Designing a minibinder against a PadR family transcriptional regulator

The target is a bacterial transcriptional regulator of the PadR family, or possibly one domain of it.

Target sequence: MIPSQMLKGTLENCILKVISKQETYGYEISQQLQEYGFTDIAEGTIYPLLLRLEKNGYITAEYRESALGPKRKYFSITPAGEKELETFIANWRELECAVNQVFHIGGKEDEH

Starting design: SAKARRRRALQRKLRRVRRQLRRAQAKVARKGGRASRADRLEIARLKNQIDYVMYQLMDLDAQ

Every structure and outcome here comes from a computer prediction, and none is a laboratory measurement.

The starting design has 63 residues and meets the target with two helices. From the first, R18 forms a salt bridge with target E43, and L21 rests on target Y27. Along the second, L41, A44 and R45 lie against target L68, K47 and I50 touch target Y27, and N48 hydrogen-bonds to the backbone of target P70. Binder D51 hydrogen-bonds to target Y47 and the backbone of target Y27. Further along, Y52 meets target P70, M54 covers target E43 and Y47, Y55 lies against target Y47 and K73, and M58 reaches target Y47, P48 and L51.

Each design is made from, and compared with, the best one so far, called the reference. Residues belong to the binder unless marked as the target's.

Design 1. Changing N to L at position 48 and D to G at position 51 is predicted to be damaging. In the reference, both side chains hydrogen-bond to the target's backbone, at P70 and Y27 respectively. Neither replacement can make these bonds, and glycine also tends to loosen a helix. Either change could explain why the binder can no longer be placed reliably on the target.

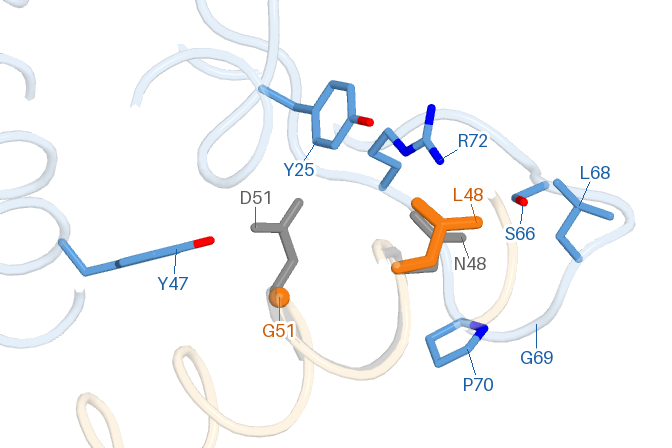
N to L at position 48 and D to G at position 51, laid onto the reference pose, with old side chains gray, new ones orange and target residues, including Y47 and P70, blue. The close-ups each come from a single predicted structure, whose polar contacts are dashed; the text follows the consensus of the predictions, so the two can differ.

Design 2. With L to V at position 41 and D to Y at position 51, the design ranks worse. L41 touches target L68 in the reference, while D51 sits close to the target's backbone. No dependable pose emerges, plausibly because a bulky ring cannot stand in for a short carboxylate, though the valine may contribute.

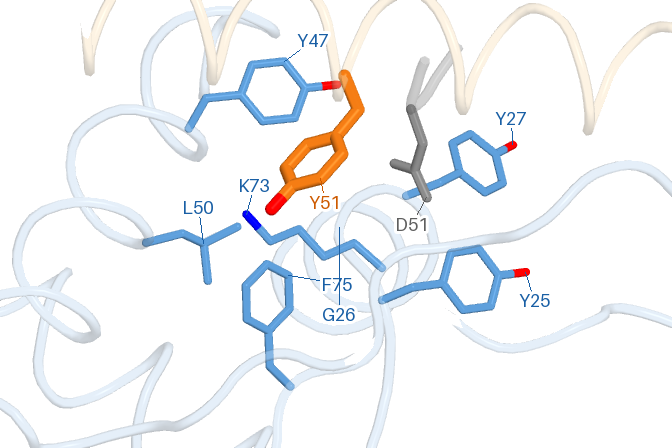
D to Y at position 51, near target G26, Y27 and Y47.

Design 3. The changes are L to P at position 41, D to K at position 51, Y to F at position 52 and Y to A at position 55, and predicted affinity falls. The binder's placement becomes uncertain, with several possible causes. Proline can disrupt the helix beside target L68, lysine reverses the charge at position 51, and alanine removes the ring that lies against target Y47 and K73.

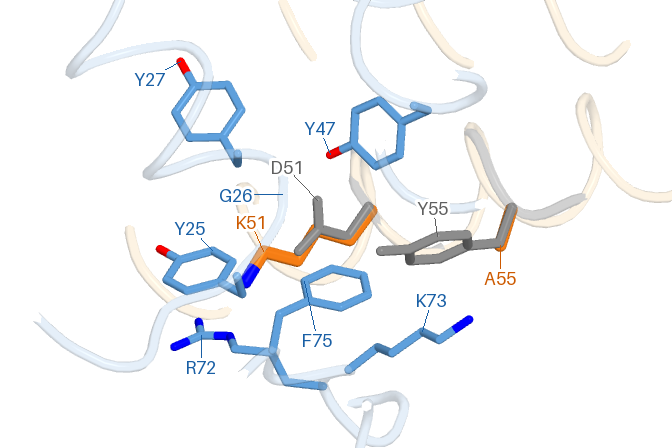
D to K at position 51 and Y to A at position 55, laid onto the reference pose near target Y27, Y47 and K73.

Design 4. Combining L to K at position 14, K to R at position 47, N to K at position 48 and D to A at position 51 is predicted to be harmful. The modelled complex is too uncertain to show new contacts. Alanine cannot supply the hydrogen bonds of D51, a residue also replaced in every earlier design, so suspicion falls there without clearing the other changes.

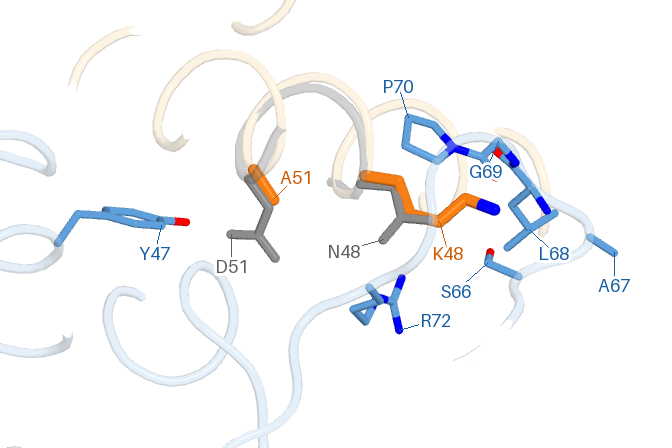
N to K at position 48 and D to A at position 51, laid onto the reference pose near target Y47, P70 and R72.

Design 5. With R to V at position 45 and D to P at position 51, the binder is predicted to bind more weakly. It finds no clear position on the target. R45 normally lies against target L68, but the proline is the likelier problem, since it removes the carboxylate and may kink the helix in the middle of the interface.

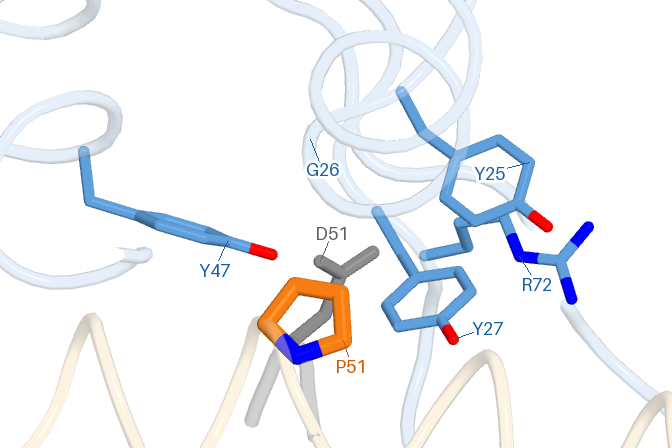
D to P at position 51, laid onto the reference pose near target G26, Y27 and Y47.

Design 6. Changing Q to F at position 25 and K to F at position 47 is predicted to be tolerated, with about the same rank. F47 rests on target Y27 as the lysine does. Q25 only grazes that ring, and F25 makes no lasting contact. The hydrogen bond from N48 to the backbone of target P70 disappears, which suggests it is dispensable. The starting design remains the reference.

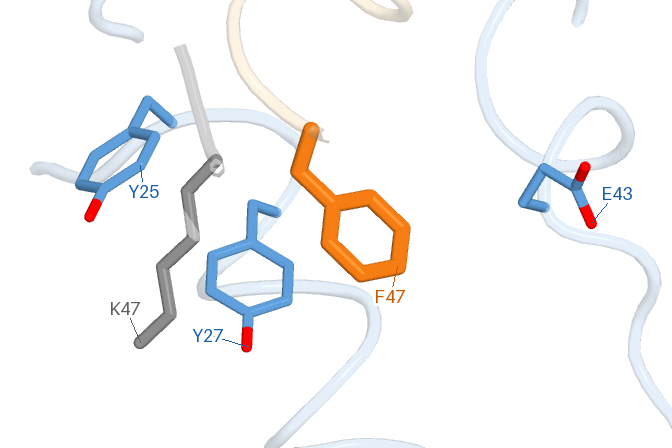
K to F at position 47, near target Y25, Y27 and E43.

Design 7. After N to A at position 48 and M to L at position 54, the design ranks worse. No trustworthy pose remains. Design 6 loses the N48 hydrogen bond at no evident cost, so branched leucine may fit against target E43 and Y47 less well than flexible methionine. The two changes are not tested separately, however.

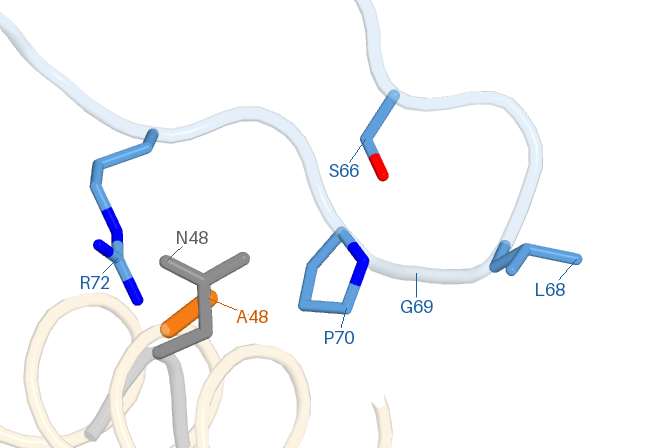
N to A at position 48, near target S66, P70 and R72.

Design 8. With L to M at position 21 and I to T at position 50, predicted affinity rises. Both positions touch target Y27 before and after. The visible gain is at D51, which now nestles against target G26 and hydrogen-bonds to its backbone. Repacking around target Y27 may let the aspartate settle more closely. Both changes enter the new reference.

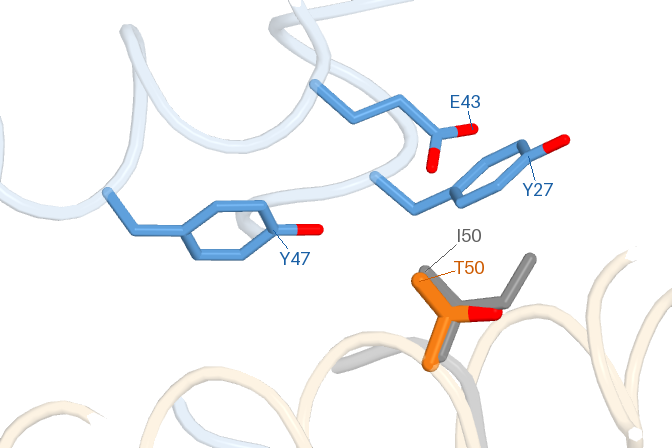
I to T at position 50, near target Y27, E43 and Y47.

Design 9. Changing R to F at position 18 and M to Q at position 54 is predicted to be damaging. Phenylalanine cannot form the salt bridge that R18 makes with target E43, and glutamine puts a polar amide where M54 lies against target Y47. Either could account for the lack of a settled pose.

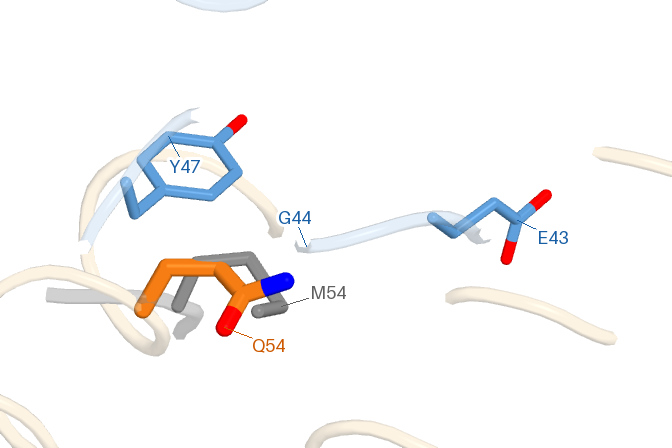
M to Q at position 54, near target E43, G44 and Y47.

Design 10. The pair R to K at position 18 and Y to N at position 55 is predicted to be advantageous. Lysine keeps the salt bridge with target E43. Whereas Y55 touches target Y47, K73 and F75, the smaller N55 touches target Y63 and K73, and the binder shifts. Y52 now reaches target Y63, and M58 reaches target L50 and F75. In exchange, M21 and T50 leave target Y27, and N48 loses a hydrogen bond to target S66. Removing the large ring may give M58 access to that hydrophobic patch. This design becomes the reference.

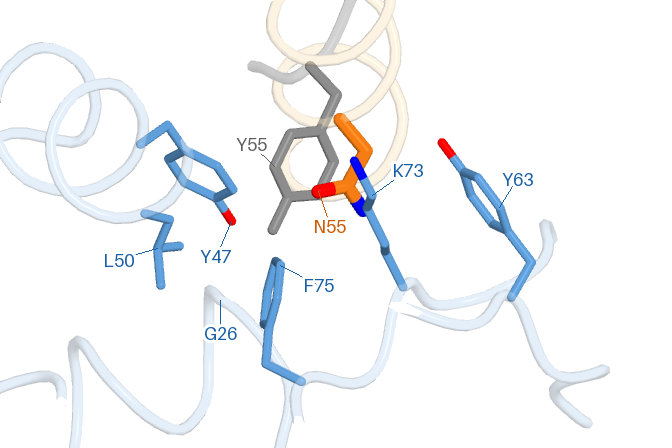
Y to N at position 55, near target Y47, Y63, K73 and F75.

Design 11. Changing A to M at position 44 and D to M at position 61 is predicted to be harmless, leaving the rank about level. A44 has no stable contact in the reference, and M44 reaches target Y27. Position 61 stays peripheral, brushing target L51 and K55 as aspartate and only the latter as methionine. An added contact need not improve a design, and neither change is kept.

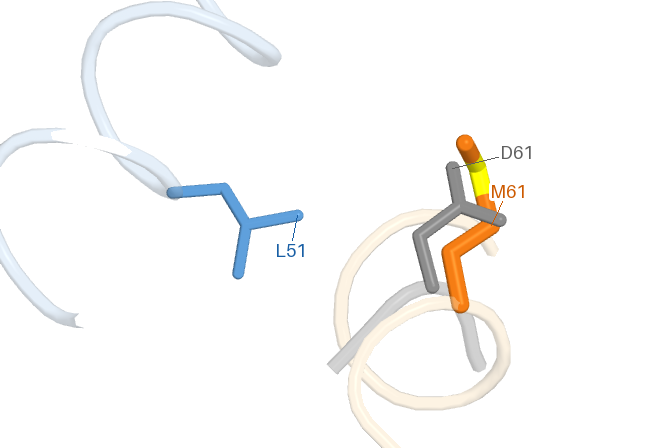
D to M at position 61, near target L51.

Design 12. With K to Y at position 18 and N to Y at position 55, predicted affinity falls steeply. The binder has no convincing placement. Tyrosine cannot replace the salt bridge from K18 to target E43, echoing the aromatic change in design 9. Y55 is compatible with the earlier references, so it is unlikely to explain everything, though its return beside target Y63 and K73 may undo the shift of design 10.

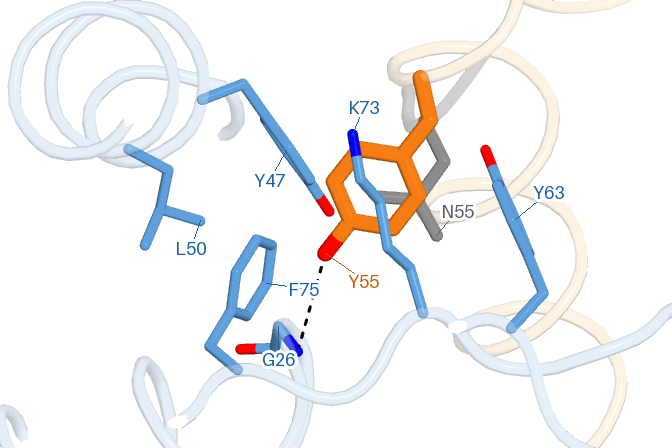
N to Y at position 55, near target Y47, Y63, K73 and F75.

Design 13. The changes are Q to E at position 11, M to L at position 21, T to I at position 50 and D to M at position 61, and the design is predicted to bind far more tightly. Unlike Q11, which has no regular partner, E11 lies against target Y47 and hydrogen-bonds to it. L21 and I50 regain target Y27, with I50 also keeping the contact with target E43, while M61 only skims the surface. D51 trades its hydrogen bond to target Y47 for one to the backbone of target G26, and M54 likewise moves from target Y47 to G26. L14 gains target E43, and Y52 leaves target Y63. No single change can take the credit, and all four enter the reference. Two of them reverse design 8, which suggests that the preferred side chain depends on its neighbours and the pose.

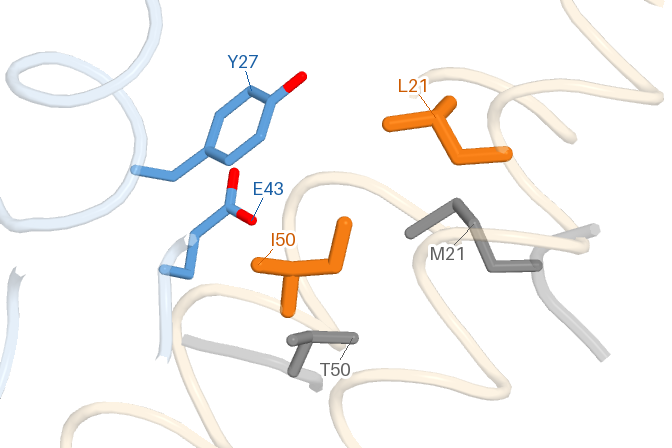
T to I at position 50 and M to L at position 21, near target Y27 and E43.

Design 14. With Y to E at position 52 and M to D at position 61, the design ranks worse. Y52 rests on target P70, whereas E52 holds no steady contact, and position 61 is marginal either way. N48 now touches target P70, but E11 loses its packing against target Y47. Aromatic rings pair well with proline, so losing the tyrosine is the likelier cause, especially as design 11 changes position 61 with little net effect.

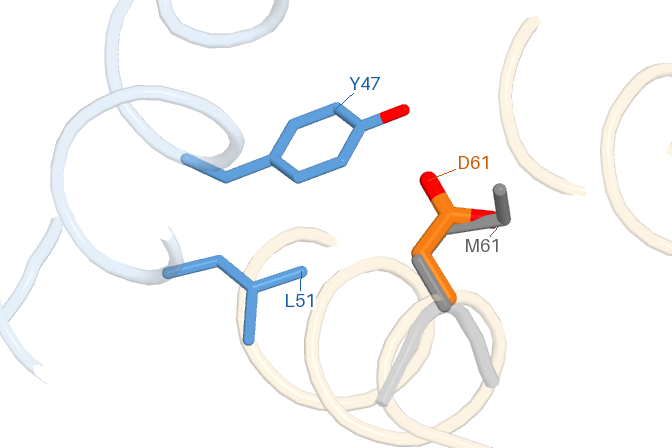
M to D at position 61, near target Y47 and L51.

Design 15. Changing Y to F at position 52 and M to Y at position 54 is predicted to be severely harmful. No reliable pose is found. Phenylalanine keeps a ring that could meet target P70, so the stronger suspect is position 54, where a rigid tyrosine may not fit the space methionine fills among target G26, E43 and I46.

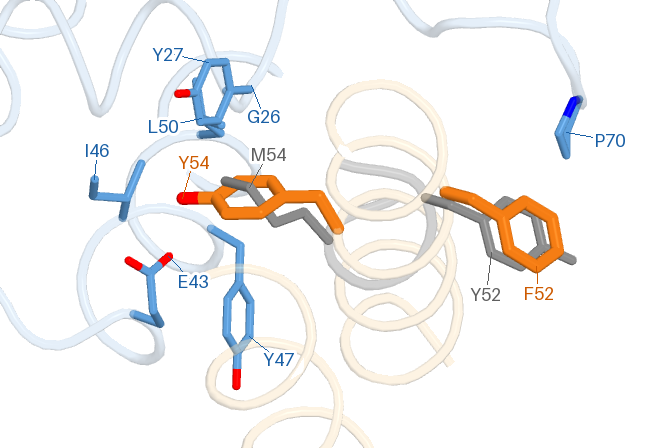
M to Y at position 54 and Y to F at position 52, near target G26, E43, I46 and P70.

Design 16. After D to Y at position 51 and Y to L at position 52, the design ranks far worse. In the reference, D51 tucks against target Y25 and Y27 and hydrogen-bonds to the backbone of target G26 and Y27. Tyrosine probably crowds this site, and leucine removes the ring on target P70, but the new pose is too uncertain to confirm either explanation.

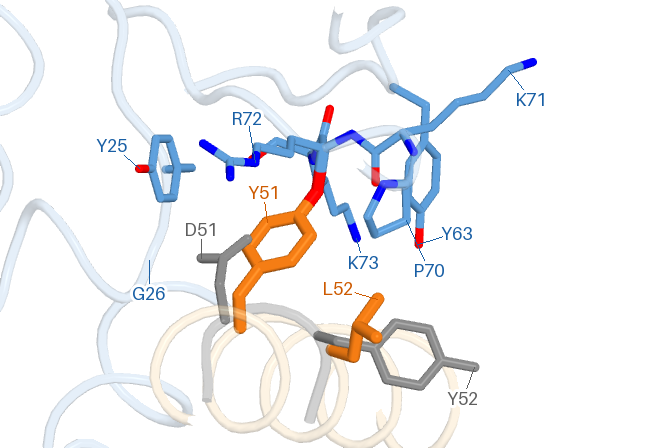
D to Y at position 51 and Y to L at position 52, near target Y25, G26 and P70.

The best design overall is design 13, which ranks far better than the start and has a confidently predicted interface. Its net changes are Q to E at position 11, R to K at position 18, Y to N at position 55 and D to M at position 61.

Final sequence: SAKARRRRALERKLRRVKRQLRRAQAKVARKGGRASRADRLEIARLKNQIDYVMNQLMDLMAQ

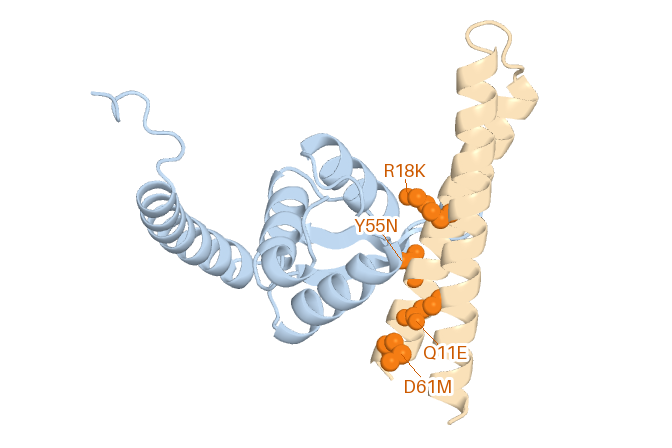
The final complex, with the target pale blue, the binder pale orange and side chains that differ from the start as orange spheres.

The predictions favor aspartate at position 51, where a short carboxylate suits the backbone of target G26 and Y27 at the start of a helix. Every design that replaces it ranks worse, although always alongside other changes. With the same caveat, they favor flexible methionine at position 54, a positive side chain at position 18 facing target E43, and tyrosine at position 52 against target P70.

Around this core, the favored combination has hydrophobic L21 and I50 on target Y27, E11 bonded to target Y47, and a small polar N55 with M58 reaching target L50 and F75. D59 adds a hydrogen bond to target Y63 and a salt bridge to target K73, though it is never varied. The predictions argue against aromatic rings at positions 18, 51 and 54, an acid at position 52, and proline or glycine within the second helix.